The target is NirD, the small subunit of a nitrite reductase from Bacillaceae. The site is a surface of beta strands and adjoining loops, approached by a 76-residue minibinder. All structures and binding outcomes here are computed, not measured.

Target sequence: MFKTITRIPVAHYSNLKERKGFSIKIDQIEIALFKLSNGKIFAIENRSPIPKGGVLSKGIINGEYLYCPVYDLKISLADGKVQEPESGKVRTFKVEIKENIVFIVL

Starting binder: GETLTINRKKFEEERRRAREKLKKTKNKRPYALVILDGDDVVIIIAKTRKELEELAKSLKPDFYFIVPAAFFEEEQ

Backbone model:
């Protein structure tokens, strides 16, 4: 095994508000955490894939997509892919939930 | 909203310390209190969740989590 997997607790699941981004910074890694209405949690890099695009934690959630209307961005939360007509990808992070605790897996 | 900041190096160091303490304990199912307070990380092991809840109330950290200590077992 060439790498160590670390589970870092970042939130109490029940405290997360639906469709509201929660900002987490682990060293230099900026992460946006989202809870959907169906209870599913996604974690993506909190920096816009375009320069000067701001932070993604302030985006609008609908289904499994994040919308940033100022820059006309639509990003899939599941795989981080930017939807047409734009292109690009943001990093996604694995999330685990155990006993009301949300963990980021790094 | 608030931003949670975590120093990963300190978290890894505290997890390693906690794992060493767990090797010496006879507890069957110990718990861990993870305290995230500014740039600092502290992990405290105890026999029961209730002990750690009382400690957290006394310390009033910015962020804390109480988990079964087994959650910190290293995976390969």
């Amino acid at each position: 095994m060439f790498k160590t997997i670390t589970r870092i607790p970042v939130a109490h699941y029940s405290n997360l508000k639906e469709r509201k981004g929660f900002s987490i910074k682990i060293d230099q890694i900026e992460i946006a955490l989202f809870k959907l209405s169906n209870g599913k949690i996604f974690a993506i890099e909190n920096r816009s894939p375009i320069p000067k695009g701001g932070v993604l934690s302030k985006g609008i959630i609908n289904g499994e997509y994040l919308y940033c209307p100022v820059y006309d961005l639509k990003i899939s939360l599941a795989d981080g892919k930017v939807q047409e007509p734009e292109s690009g990808k943001v990093r996604t992070f694995k999330v685990e939930i155990k006993e009301n605790i949300v963990f980021i897996v790094l | 909203g608030e931003t949670l900041t975590i120093n990963r190096k300190k978290f890894e160091e505290e997890r390693r310390r906690a794992r060493e303490k767990l090797k010496k304990t006879k507890n069957k199912r110990p718990y861990a209190l993870v305290i995230l307070d500014g740039d600092d990380v502290v992990i405290i092991i105890a026999k029961t969740r209730k002990e750690l809840e009382e400690l957290a109330k006394s310390l009033k950290p910015d962020f804390y989590f109480i988990v079964p200590a087994a959650f910190f077992e290293e995976e390969q």

Target residues are always marked as such; all others are the binder's. The starting binder is the first lead, and each variant is built on and compared with the current lead.

## Variant 1

Does E2V+I6R+E74R leave binding intact? In loops, I6 packs against target I8 and I26, E2 grazes target F22 and S23, and E74 has no steady partner.

Result: No, it impairs predicted binding. R6 keeps the backbone hydrogen bonds to target K25 and D27 but leaves target I26 for P9 and V10. A charge may suit this hydrophobic patch poorly, though the other edits could contribute.

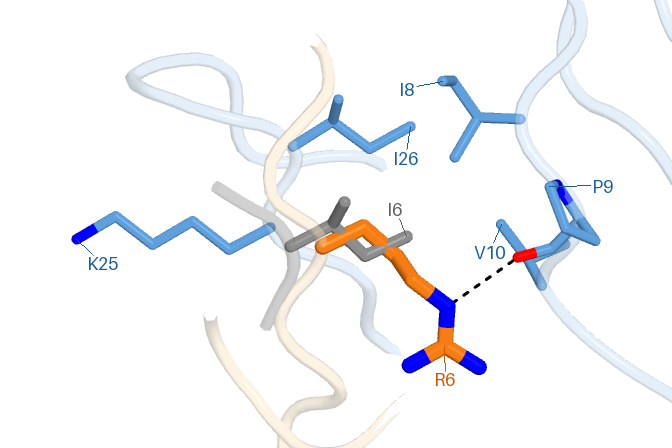
I6R beside target I8, P9, V10, K25 and I26, with the old side chain gray, the new one orange and target residues blue. These views use one predicted model apiece and draw its polar contacts as dashes; only those that persist from model to model count as bonds in the text.

## Variant 2

How does Q76E alter the interaction? Q76, the last residue, has no steady target contact.

Result: The modelled interaction is essentially unaltered, and the lead stays. E76 also finds no partner, which probably makes its charge unimportant.

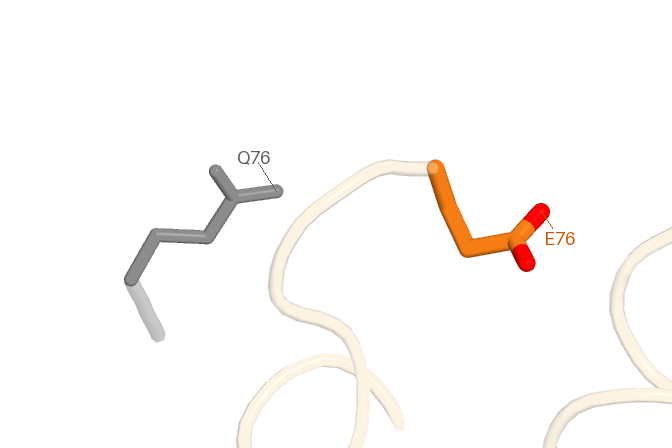
Q76E, with the old binder laid onto the new pose and no target residue close enough to draw.

## Variant 3

Is binding lost with E2K+I6F+F65Y? Besides revisiting E2 and I6, this changes strand residue F65, which lies against target P9, V10, A11, H12 and I101.

Result: Yes, predicted binding declines. F6 leaves target I26, Y65 retains only target P9 and I101, and F11 loses much of its packing. The larger side chains may unsettle the fit, but no edit is isolated.

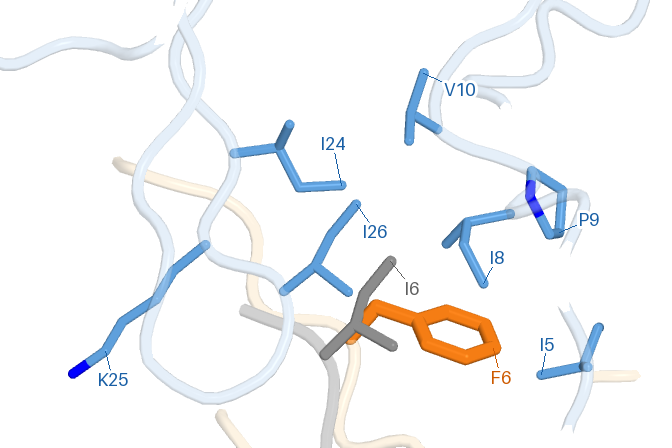
I6F among target I5, I8, P9, V10 and I26.

## Variant 4

Does E12Q leave binding intact? E12, in the first helix, packs against and hydrogen-bonds to target T6.

Result: Yes, predicted binding is essentially untouched, and the lead stays. Q12 keeps the hydrogen bond, suggesting that this contact needs no charge.

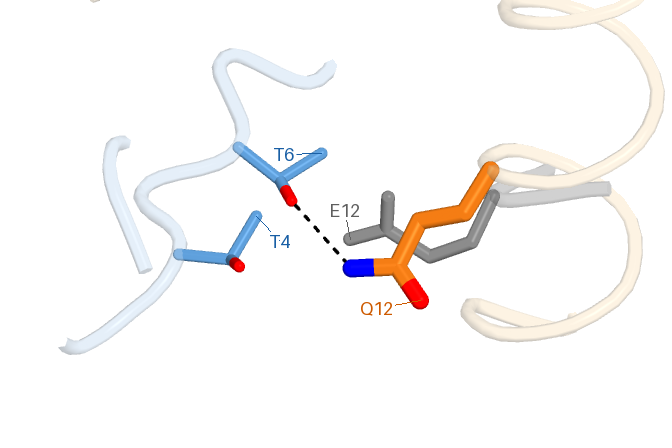
E12Q near target T4 and T6.

## Variant 5

How does L4M+R8L+F71M alter the interaction? Loop residue L4 rests on target V10 and F22, helix residue R8 on target I26 and L106, and loop residue F71 on target K98, E99 and F103.

Result: The modelled interaction is enhanced, making this the current lead. M4 trades target F22 for I24, L8 adds target I8, and M71 keeps target K98 and F103. Elsewhere, R49 gains a salt bridge to target E99. Leucine plausibly suits its hydrophobic surroundings better than arginine, but the credit cannot be divided.

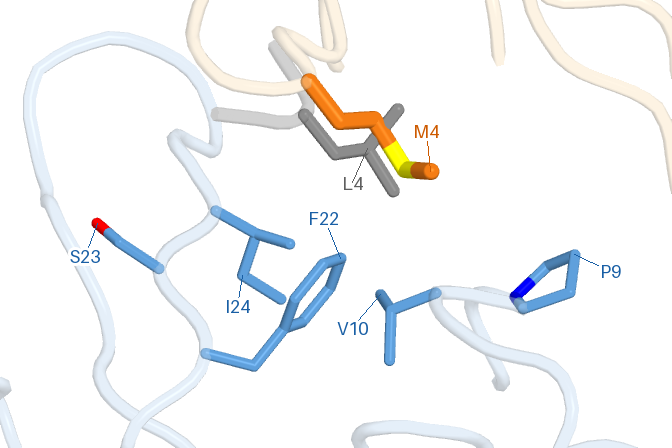
L4M beside target V10, F22, S23 and I24.

## Variant 6

Is binding lost with N7M+R15H+Y64F? Loop residue N7 brushes target D27, helix residue R15 target T4, I5 and T6, and strand residue Y64 target H12.

Result: Yes, predicted binding declines sharply, with no reliable placement on the target. Such light contacts do not explain so large a loss.

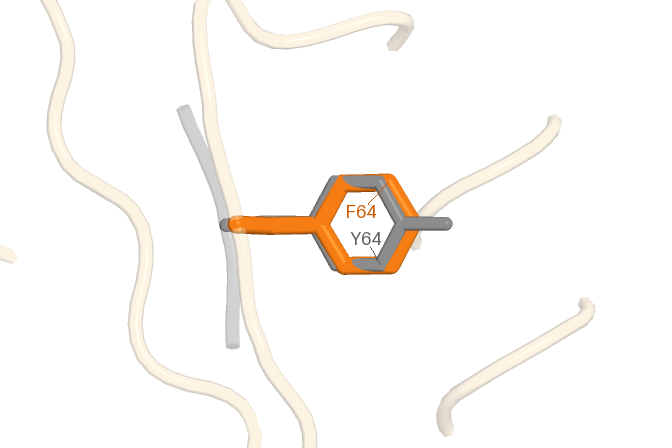
Y64F, laid onto the earlier design's pose, with no target residue close enough to draw.

## Variant 7

Does I6V+E12H+F65M leave binding intact? I6 touches target I8 and I26, E12 bonds to target T6, and F65 covers target P9 to H12 and I101.

Result: No, it severely impairs predicted binding. H12 and M65 keep their predecessors' partners, while the shorter V6 loses target I8 and the R49 salt bridge disappears. Looser packing is a possible cause, though no edit is isolated.

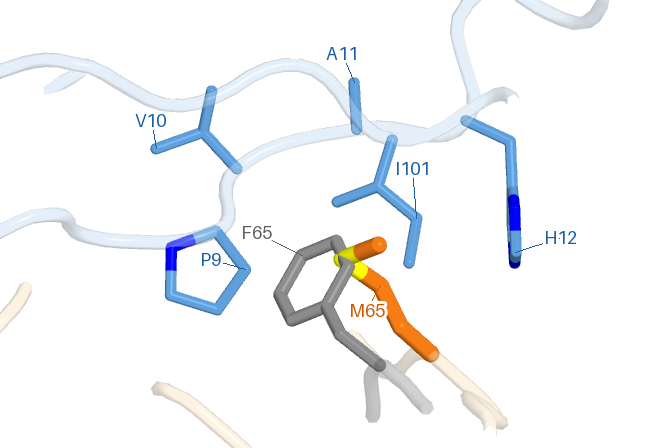
F65M against target P9, V10, A11, H12 and I101.

## Variant 8

How does A69S alter the interaction? A69 sits in a loop without steady target contact.

Result: The modelled interaction is diminished. S69 has no partner either, so the contacts offer no explanation.

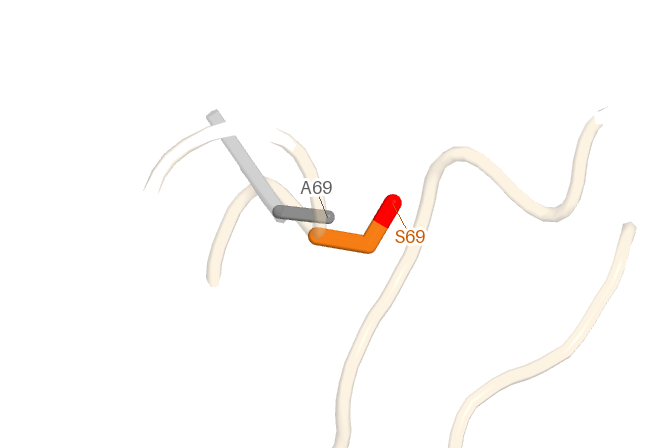
A69S, with no target residue close enough to draw.

## Variant 9

Is binding lost with F65Y+F72A+E74A? F65 covers the patch around target P9; in the final loop, F72 grazes target R7 and E74 has no steady partner.

Result: Yes, predicted binding falls steeply, and no dependable pose emerges. Tyrosine's hydroxyl may fit poorly, or removing the F72 ring may weaken the binder's fold.

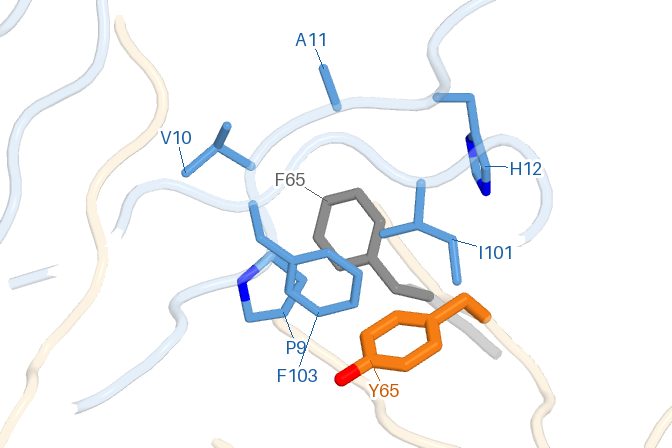
F65Y with target P9, V10, A11, H12, I101 and F103.

## Variant 10

Does A70E leave binding intact? Loop residue A70 makes no steady target contact.

Result: Yes, and it improves predicted binding, so this becomes the current lead. E70 forms a salt bridge with target K98. The longer, acidic side chain reaches a positive charge that alanine cannot, which likely explains the gain.

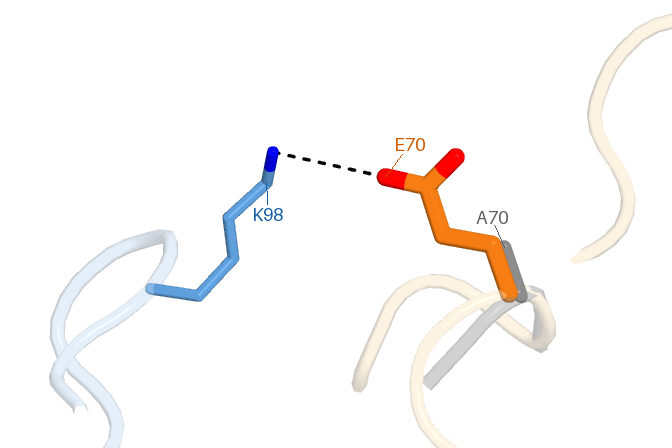
A70E beside target K98.

## Variant 11

How does F65W alter the interaction? F65 still lies across target P9 to H12 and I101.

Result: The modelled interaction is diminished. W65 loses target A11 despite its larger ring. Since the tyrosine and methionine variants also fare worse, albeit with other edits, this patch seems to prefer phenylalanine's shape.

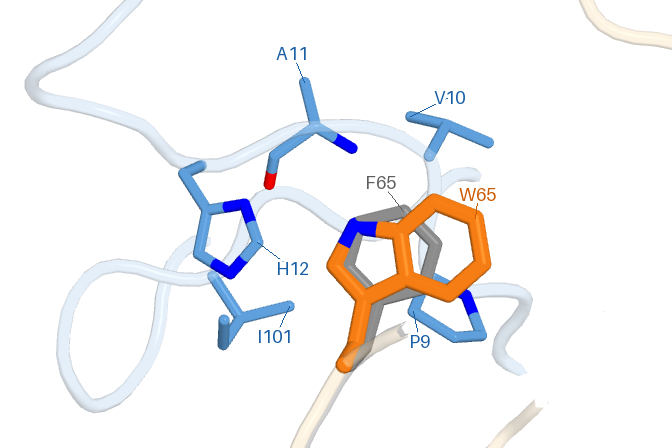
F65W against target P9, V10, A11, H12 and I101.

## Variant 12

Is binding lost with I6K+K9T+Q76S? I6 packs against target I8 and I26, helix residue K9 brushes target D27, and Q76 now grazes target F2.

Result: Yes, predicted binding drops heavily, leaving no trustworthy pose. Lysine on a hydrophobic patch is a plausible cause, but the edits cannot be separated.

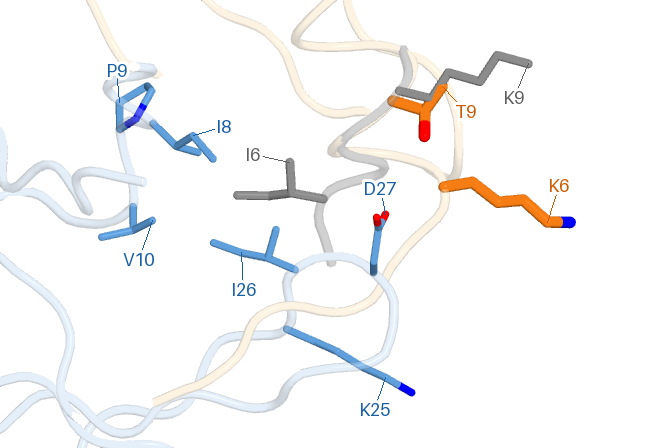
I6K and K9T, laid onto the earlier design's pose, near target I8, K25, I26 and D27.

## Variant 13

Does F11L leave binding intact? F11, in the first helix, spans target T6, R7, I8 and P9.

Result: No, it greatly impairs predicted binding. L11 reaches only target I8, and E12 stops packing against target T6. The broad aromatic ring apparently covers a stretch of strand that leucine cannot.

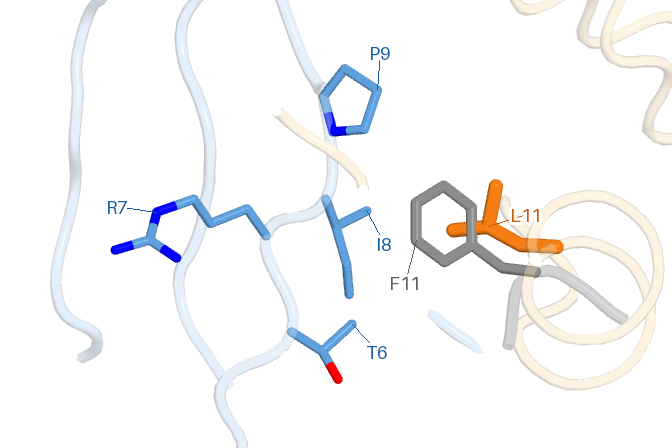
F11L beside target T6, R7, I8 and P9.

## Variant 14

How does R49E+P68D+E73Y alter the interaction? R49, in the second helix, pairs with target E99; strand residue P68 rests on target K98 and E99; loop residue E73 skims target R7.

Result: The modelled interaction is greatly diminished. None of the new residues holds a steady contact, and M71 loses target K98. Repulsion between the added acids and target E99 is a reasonable, unisolated explanation.

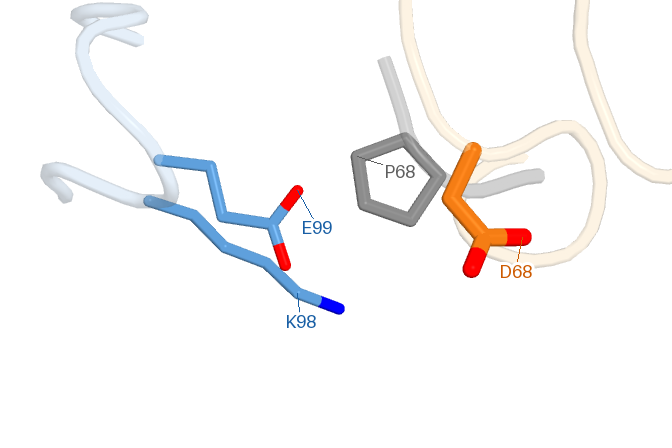
P68D near target K98 and E99.

## Variant 15

Is binding lost with E75Q? In the current lead, loop residue E75 has no steady partner.

Result: No, predicted binding is preserved, and the lead stays. Q75 touches target I5, a peripheral contact that seems to add little.

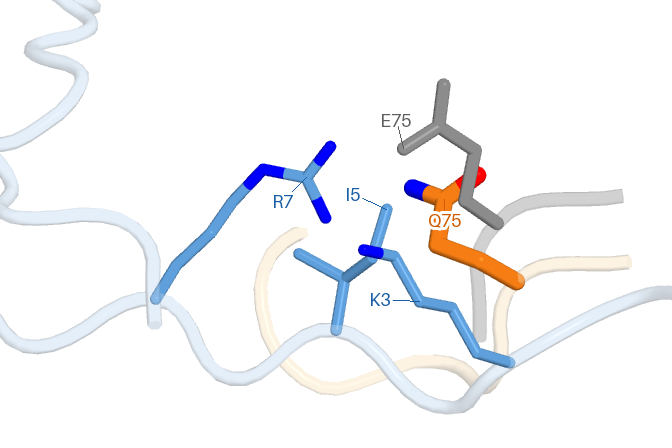
E75Q near target K3, I5 and R7.

## Variant 16

Does E2P+L36F+S58K leave binding intact? Strand residue L36 just reaches target P9, while loop residue E2 and helix residue S58 have no steady contacts.

Result: Yes, and it improves predicted binding, giving a new lead. F36 packs against target P9, while P2 and K58 remain without partners. Aromatic rings often sit well on proline, making F36 the likeliest contributor, though it is not tested alone.

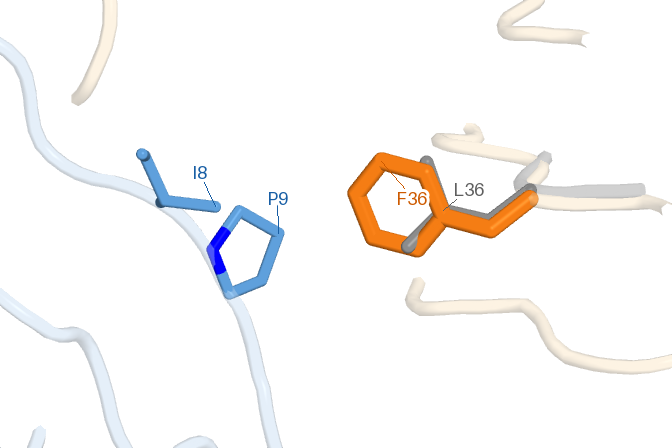
L36F beside target I8 and P9.

## Variant 17

How does I66L alter the interaction? Strand residue I66 only grazes target I101.

Result: The modelled interaction is essentially unaltered, and the lead stays. L66 makes the same glancing contact, probably too marginal for its shape to matter.

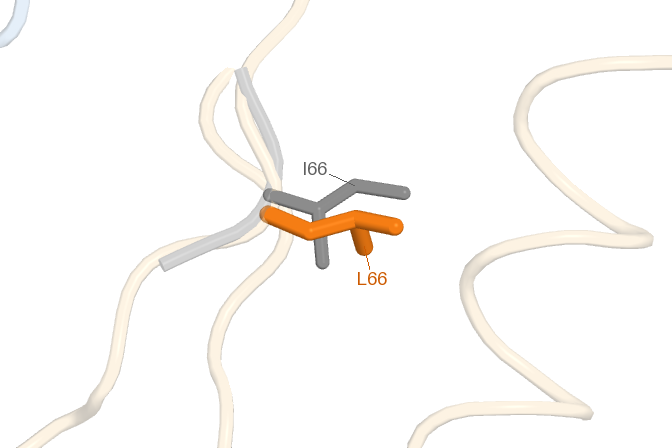
I66L, with no target residue close enough to draw.

## What the target wants

The best design is variant 16, carrying E2P+L4M+R8L+L36F+S58K+A70E+F71M. Its predicted binding is far better than the starting binder's, with a confidently modelled interface.

Final binder: GPTMTINLKKFEEERRRAREKLKKTKNKRPYALVIFDGDDVVIIIAKTRKELEELAKKLKPDFYFIVPAEMFEEEQ

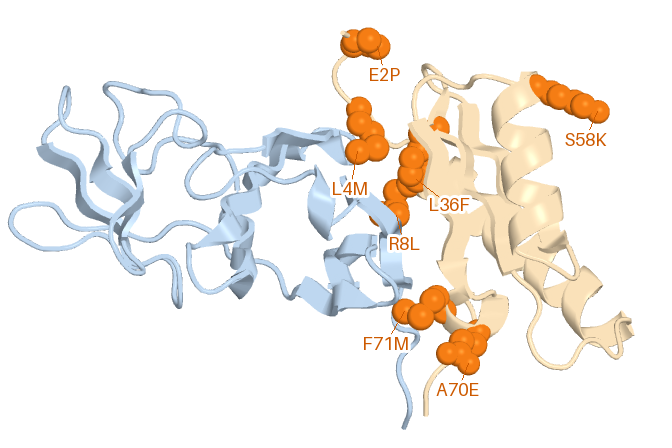
The final complex, with the target pale blue, the binder pale orange and side chains that differ from the start as orange spheres.

The predictions favor a binder whose backbone hydrogen-bonds to target K25 and D27 through positions 4, 6 and 8, with hydrophobic side chains there facing target I8, V10, I24, I26 and L106. Every variant replacing I6 fares worse, though always alongside other edits.

Around target P9, they favor phenylalanine at 11 and 65, where single edits give the clearest evidence, and probably at 36. V67 and M71 extend the hydrophobic packing to target I101 and F103.

At the rim, they favor complementary polar groups: an acid at 70 for target K98, and a hydrogen-bonding side chain at 12 for target T6. In the final model, R29 and Y31 engage target E99, and E75 pairs with target R7, though glutamine at 75 does about as well in an earlier lead.

The predictions argue against shrinking F11, enlarging F65 or putting serine at 69 and, less certainly, against charge at position 6 or acids facing target E99.